Nanobody design against a post-transcriptional regulator from Alicyclobacillaceae

Target sequence: MNGSDDKVTIGSSDDTNEFVESQKTEESSAKSLLSADELSLMIEELCHSKAEEFSFFGYKNITGQEIWECVSSRYKKGMPPLYKIVDDILSLRVNAFMDWALMSVYKR

Starting nanobody, numbered sequentially along the chain: QVQLQESGGGLVQAGGSLRLSCTYSGQTSNIVFMGWFRQAPGKERETVATIEWADGSTQYADAVKGRFTISRDNAKDTVYLEMNSLKPEDTAVYYCASFVLSPGPGFDPNWGQGTQVTVSS

Predicted starting complex, target first:
Amino acid sequence: MNGSDDKVTIGSSDDTNEFVESQKTEESSAKSLLSADELSLMIEELCHSKAEEFSFFGYKNITGQEIWECVSSRYKKGMPPLYKIVDDILSLRVNAFMDWALMSVYKR
Amino acid sequence: QVQLQESGGGLVQAGGSLRLSCTYSGQTSNIVFMGWFRQAPGKERETVATIEWADGSTQYADAVKGRFTISRDNAKDTVYLEMNSLKPEDTAVYYCASFVLSPGPGFDPNWGQGTQVTVSS
């Protein structure tokens, strides 16, 4: 479906394989958009999947919430477009996450 | 917190046009996108059109492409849905929503109260 490494050029953000894509000038995709419930849960599902990816690499006990906190810490100056949020989650590497987590440890 | 108020609904004959307005107020800094959604009796609410907050790019459900246009006027703090060539199957309550980041992963939509659109044949 989409799968390249950065953007959905003809529209916006969707990454649940053959499931999601919708776009206009930058994406030429699906007939219907995600529902409101699907939109609300998309980020949670992506973050959970990223945490599972890190578990596959041996980094246990990472939660989707922690993935989200790591990614969203970048958005201090304003919200990016949805496709960028999706890309930031998908492209997060485990070493960047661990660096963030170490810097965050004193905030409990 | 974003406050949303829809207006512009009503009764119109098939082939006619309406423009819905969604006036927003309050804190908009966390909005990622806004959209129009609709729910016909007995059906699930469905997405009609969305507009990205940061760059204004738009997306449309296939059922409305070429007939509906979503836009934003920052001077009036309003998002519009221009609906042309209306069909009876467009009859629904139309809702405006803003999708803001929540403290947890995901979006926390704020909904308006809805405005009825009825298209008679």

All structures here are computer models, and their effects on binding are predicted, not measured.

Round 1. Hypothetically, would L101->I/F107->M/P109->L make the starting binder worse or better at binding the target? Result: Worse, by prediction. All three replacements lie in CDR3. Binder L101 rests against target W68 and M79, and binder F107 against target I43, L82 and I85, while binder P109 has no lasting contact. The variant cannot be placed reliably on the target. Its new side chains are still hydrophobic, so shape may matter here, though no single replacement can be blamed.

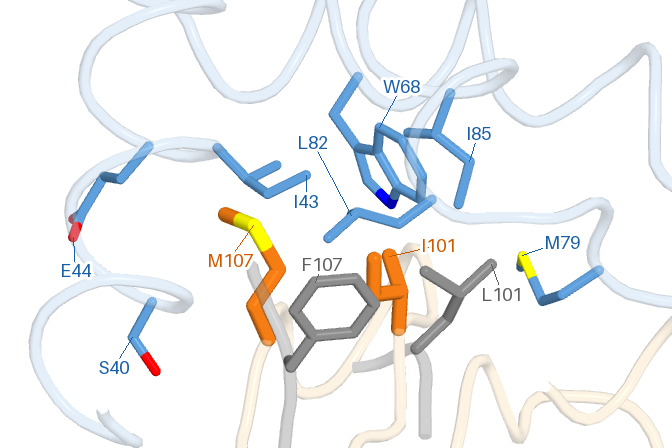
F107->M and L101->I near target I43, W68, M79, L82 and I85, with old side chains gray, new ones orange and target residues blue. Dashes in these pictures mark polar contacts in a single prediction; a bond that most other predictions lack is treated as absent in the text.

Round 2. Should I prioritize S29->D/Q59->H/G104->P when choosing which binders to make? Result: No, predicted binding falls. Binder S29 in CDR1 only grazes target M79, and binder Q59 in CDR2 grazes target E27 and L33. In CDR3, the backbone of binder G104 hydrogen-bonds to target W68. Proline restricts the backbone and lacks an amide hydrogen, which could disturb that arrangement, but the variant's position is too uncertain to tell.

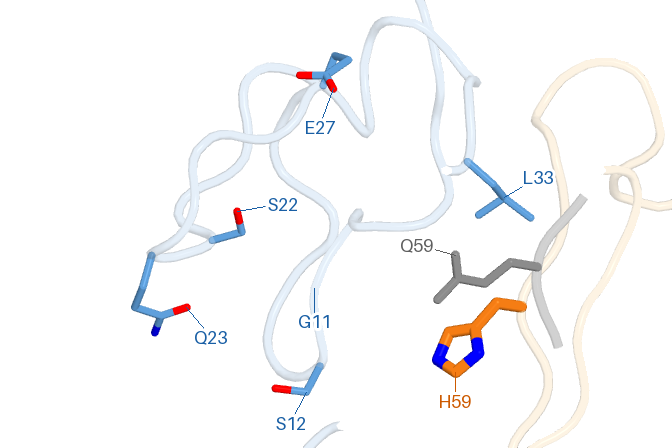
Q59->H with target E27 and L33 among the residues drawn.

Round 3. Could you tell me whether V32->L improves affinity for the target? Result: No, predicted affinity drops. Binder V32 in CDR1 sits against a hydrophobic patch formed by target M79, L82 and I85. Leucine keeps the chemistry but is longer and branches farther from the backbone, and no dependable binding arrangement emerges. Valine's compact shape may suit the spot better. The starting design remains the current lead.

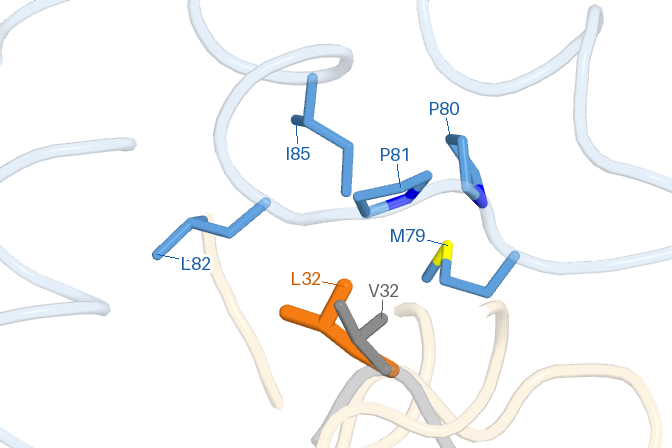
V32->L beside target M79, P80, P81, L82 and I85.

Round 4. Is it correct to say that F99->Y/G104->K/P109->T outperforms the current lead? Result: Correct, it is predicted to bind far better. In CDR3, binder F99 touches only target A36, whereas Y99 also reaches target L39 and hydrogen-bonds to the backbone of A36. Binder K104 keeps the backbone bond to target W68, and binder T109 brushes target A36. Binder T47 loses its hydrogen bond to the target L34 backbone, and binder F107 loses contact with target I43. Tyrosine's added hydroxyl is a plausible contributor, but the gain belongs to the trio, which is carried forward in the current lead.

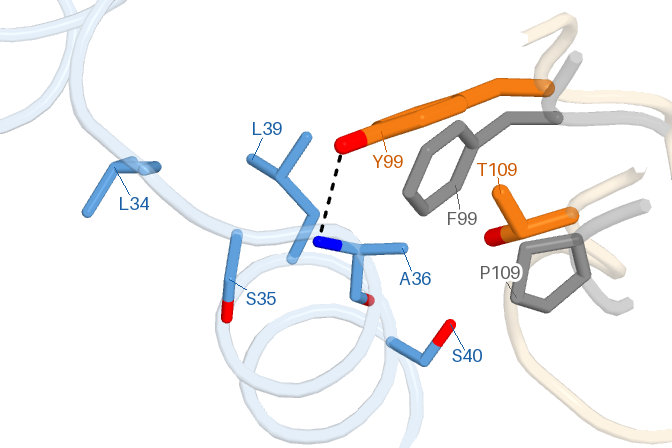
F99->Y and P109->T near target L34, S35, A36, L39 and S40.

Round 5. With D55->N/Y99->L/L101->Y, does the binder become less sticky toward the target? Result: Yes, far less sticky in the prediction. Binder D55 in CDR2 only skims target P81, but binder Y99 holds target A36 and L39, and binder L101 lies against target W68, S72, Y75 and M79. The variant finds no convincing placement. Leucine at 99 gives up both ring and hydroxyl, and tyrosine may be too bulky at 101.

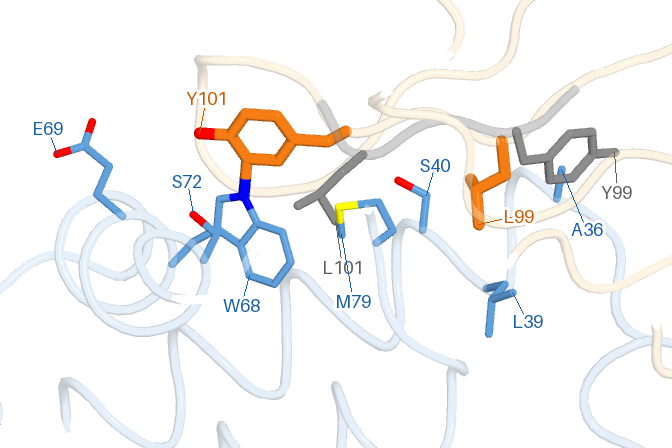
L101->Y and Y99->L near target A36, L39, W68, S72 and M79.

Round 6. Does T50->S/Y99->R/T109->Y favour or disfavour binding? Result: It is predicted to disfavour binding strongly. Binder T50 in CDR2 has no persistent contact, and binder T109 is only at the fringe of target A36. Binder Y99 is the most engaged of the three, and a flexible, charged arginine may be a poor substitute for its ring against target A36 and L39. With the variant's placement unresolved, that remains an inference.

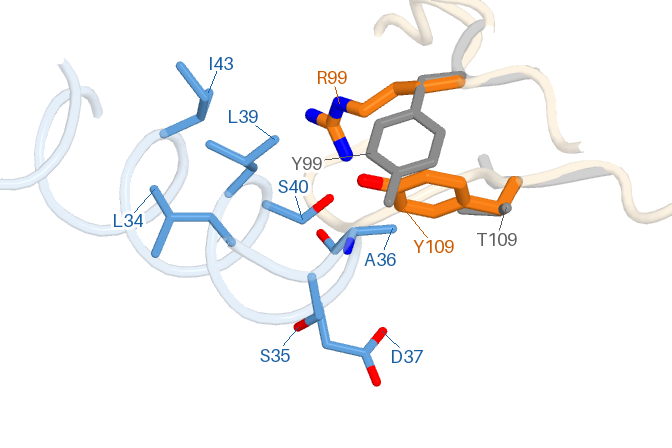
Y99->R and T109->Y, laid onto the earlier design's pose, near target L34, A36, D37 and L39.

Round 7. Would D55->N on its own make the binder worse or better at binding the target? Result: Far better, by prediction. The replacement removes a negative charge at nearly constant size, and binder N55 skims target P81 just as the aspartate does. Elsewhere, binder S29 gains a backbone-to-backbone hydrogen bond with target M79 and binder F33 gains contact with target L82, while binder V32 loses target I85. A neutral residue may suit this acidic target, though the local contact does not explain the gain. N55 joins the current lead, and the loss in round 5 now points to the replacements at 99 and 101.

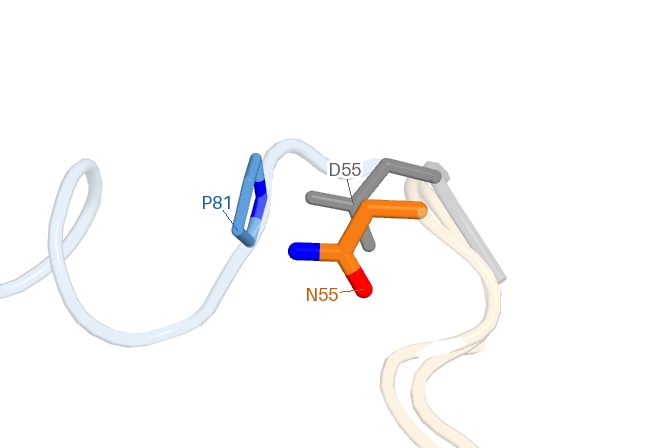
D55->N beside target P81.

Round 8. Should I prioritize making F107->N? Result: No, predicted binding falls sharply. Binder F107 lies against target L39, L82 and I85, and its backbone hydrogen-bonds to target S40. With asparagine, no trustworthy complex is modelled. A small polar amide probably cannot cover those hydrophobic side chains as a phenyl ring does.

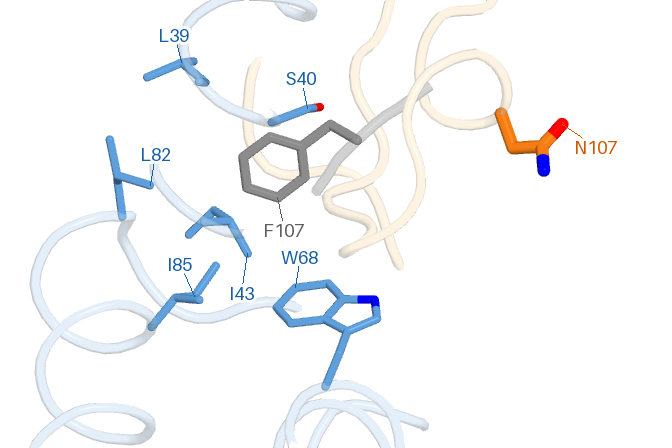
F107->N, laid onto the earlier design's pose, near target L39, S40, L82 and I85.

Round 9. Does L101->E improve the binder's affinity? Result: No, expected affinity drops steeply. Binder L101 nestles against target W68, S72 and M79, and the glutamate variant has no well-defined position on the target. Burying a carboxylate costs favourable contacts with water, and this largely nonpolar site likely offers little in return.

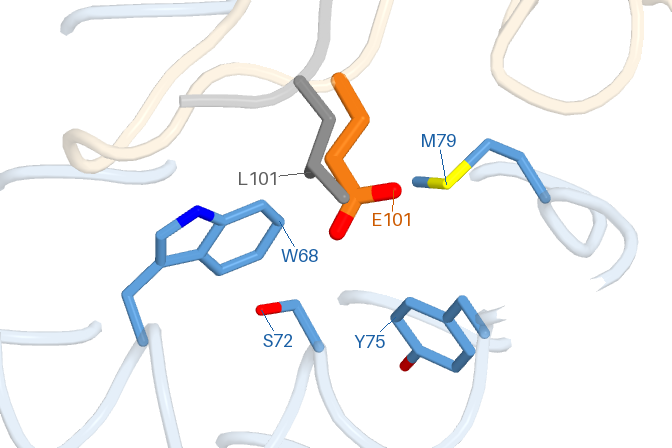
L101->E beside target W68, S72, Y75 and M79.

Round 10. Is it correct that Y99->R/P105->A/F107->A outperforms the current lead? Result: Incorrect, it is predicted to underperform badly. Binder Y99 now hydrogen-bonds to the backbone of target L34 and A36. Binder P105 fits against target I43, E44, Q65 and W68, and binder F107 covers target L39, L82 and I85. The variant cannot be docked with confidence. The alanines remove nonpolar surface and proline's rigidity, so any of the three replacements could contribute.

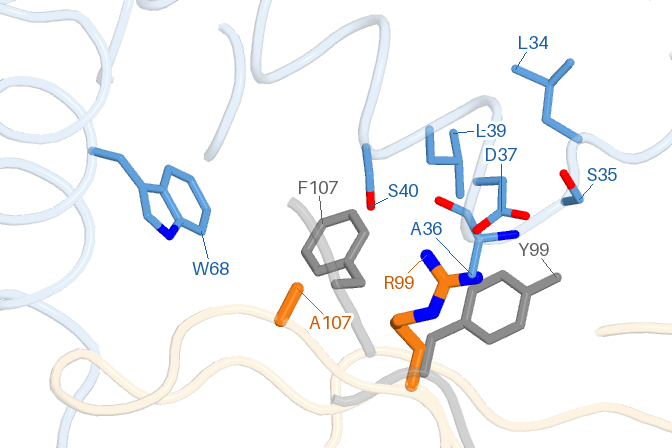
F107->A and Y99->R, laid onto the earlier design's pose, near target L34, A36, L39, S40 and W68.

Round 11. Does I31->T/Y99->F/G106->D leave the binder less sticky? Result: Yes, it is modelled as far less sticky. Binder I31 in CDR1 only grazes target M79, and binder G106 in CDR3 lightly meets target S40, I43 and W68. Phenylalanine at 99 removes the hydroxyl available to the target backbone, while aspartate at 106 adds bulk and charge. No reliable placement results. The starting design does dock with F99, so the hydroxyl may not be the whole explanation.

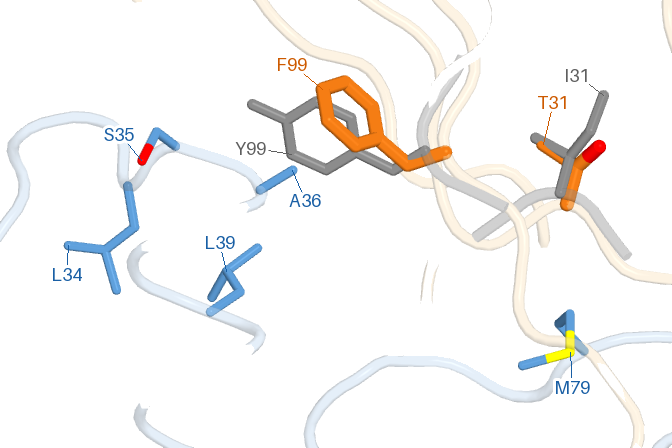
Y99->F and I31->T, laid onto the earlier design's pose, near target L34, A36, L39 and M79.

Round 12. Does F107->S favour or disfavour binding? Result: It strongly disfavours predicted binding. Serine could in principle keep the backbone bond to target S40, but it cannot match the reach of binder F107 across target L39, L82 and I85, and the complex becomes uncertain. Together with round 8, this suggests that the large nonpolar side chain is what counts.

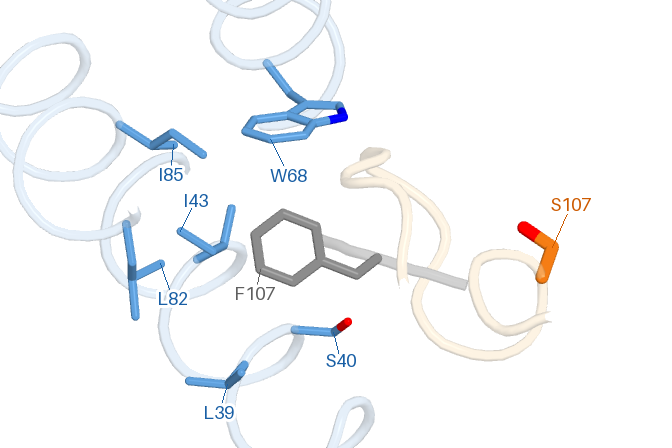
F107->S, laid onto the earlier design's pose, near target L39, S40, L82 and I85.

Round 13. Hypothetically, would V32->Y make binding worse or better? Result: Far worse, by prediction. Binder V32 touches only target M79, whereas Y32 also reaches target L39, L82 and I85 and hydrogen-bonds to the L82 backbone. However, the binder shifts: its S29 loses the backbone bond with target M79, and its F33 and F107 both come away from target L82. The larger ring appears to win its own contacts at its neighbours' expense.

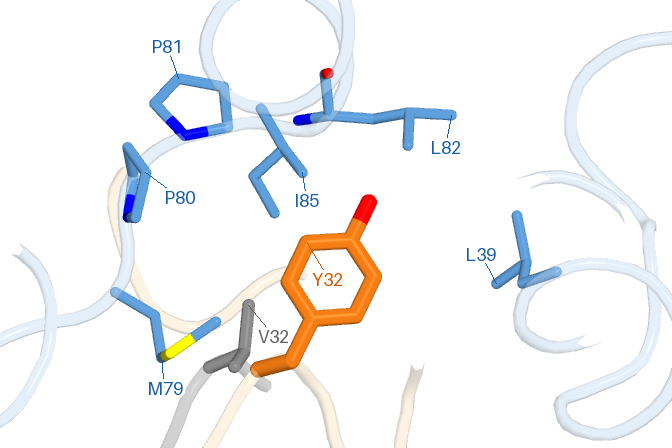
V32->Y beside target L39, M79, L82 and I85.

Round 14. Is F33->I/Y99->F/L101->I one to prioritize? Result: No, computed binding falls a long way. Binder F33 in CDR1 leans on target L82, binder Y99 bonds to the backbone of target L34 and A36, and binder L101 meets target W68, S72 and M79. The variant has no settled arrangement. Removing a ring, removing a hydroxyl and moving a branch point may each weaken the fit, but their shares cannot be separated.

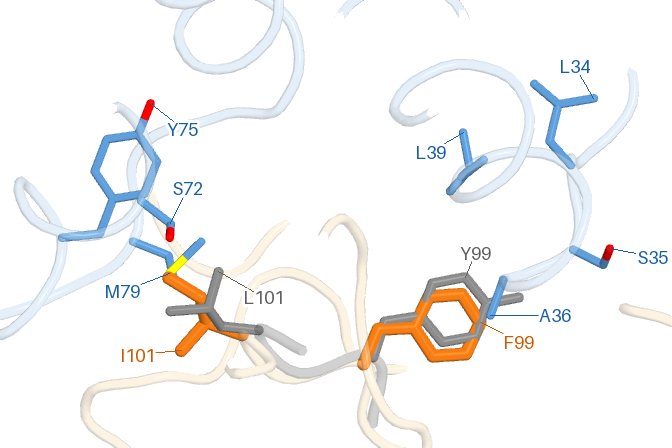
Y99->F and L101->I, laid onto the earlier design's pose, near target L34, A36, S72 and M79.

Round 15. Could you tell me whether S29->L/S102->V/P103->V improves affinity? Result: No, predicted affinity drops greatly. All three binder residues hydrogen-bond through their backbones: S29 to target M79, and S102 and P103 in CDR3 to target W68 and Q65, respectively. The variant is not placed with any certainty. Side chains influence loop shape, so the replacements may pull these backbone groups out of alignment.

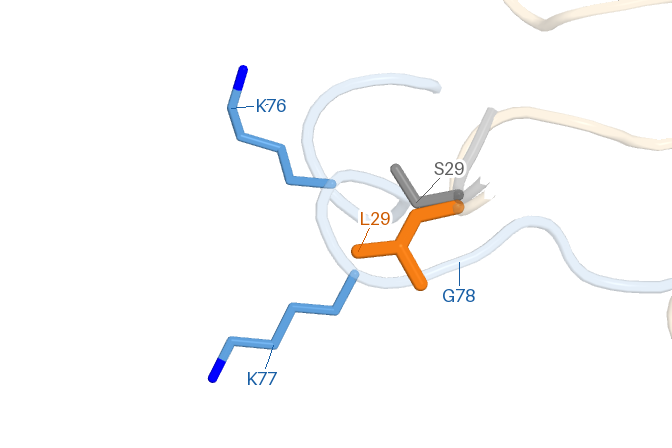
S29->L, laid onto the earlier design's pose, near target K76, K77 and G78.

Round 16. Is it correct to say that I31->V outperforms the current lead? Result: Incorrect, predicted performance is about on par. Binder I31 only grazes target M79, and valine does the same. The lost methyl group seems to matter little at the edge of the interface. The current lead keeps I31.

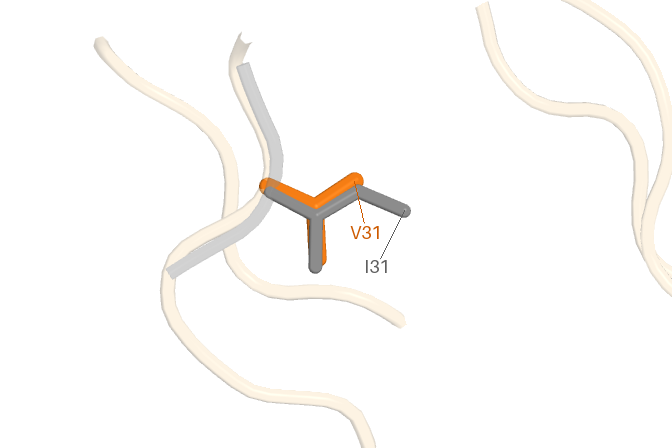
I31->V, with the old binder laid onto the new pose and no target residue close enough to be drawn.

Round 17. With L101->F, does the binder become less sticky? Result: Yes, much less sticky, according to the model. Phenylalanine keeps the nonpolar character of binder L101 against target W68, S72 and M79, yet no credible complex emerges. Variants carrying isoleucine, tyrosine or glutamate here also lose ground, suggesting that the site selects for leucine's shape as well as its hydrophobicity.

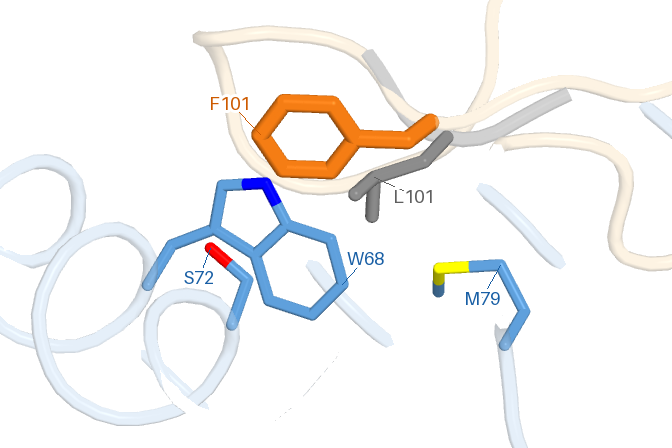
L101->F beside target W68, S72 and M79.

Round 18. Does V32->P/S102->D/G106->H favour or disfavour binding? Result: It is predicted to disfavour binding heavily. Binder V32 contacts target M79, the backbone of binder S102 bonds to target W68, and binder G106 lies close to target S40, I43 and W68. The variant's position is left in doubt. Proline could distort CDR1, aspartate adds charge and histidine could crowd the space beside glycine, but none is tested alone.

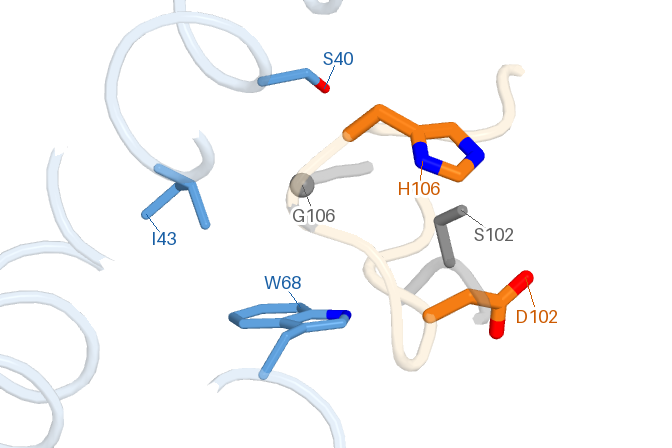
S102->D and G106->H, laid onto the earlier design's pose, near target S40, I43 and W68.

The best design overall comes from round 7 and carries D55->N/F99->Y/G104->K/P109->T. It is predicted to bind far better than the start, with a confidently modelled interface.

Final sequence: QVQLQESGGGLVQAGGSLRLSCTYSGQTSNIVFMGWFRQAPGKERETVATIEWANGSTQYADAVKGRFTISRDNAKDTVYLEMNSLKPEDTAVYYCASYVLSPKPGFDTNWGQGTQVTVSS

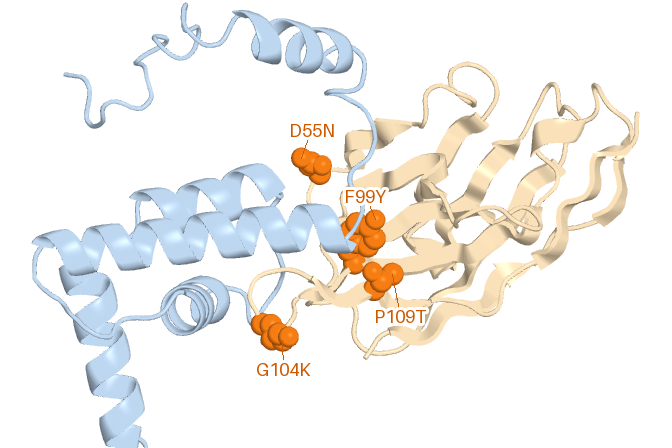
The whole final complex, with the target pale blue, the binder pale orange and side chains that differ from the start as orange spheres.

The predictions favour a binder whose CDR3 fits the target's hydrophobic surfaces closely: leucine at 101 against target W68, S72 and M79, and phenylalanine at 107 across target L39, L82 and I85. They also favour tyrosine at binder 99, bonding to the backbone of target L34 and A36, though it is never tested alone. Between these, binder S102, P103 and K104 make backbone bonds to target W68 and Q65, and binder P105 rests against target I43 and W68.

Around target M79 to L82, the favoured binder keeps a compact valine at 32 and a neutral asparagine at 55, supported by its S29, F33, E52 and A54. Binder 31 accepts isoleucine or valine. The predictions argue against small polar residues at binder 107, negative charge or aromatic bulk at 101, and larger side chains at 32, even when they add contacts.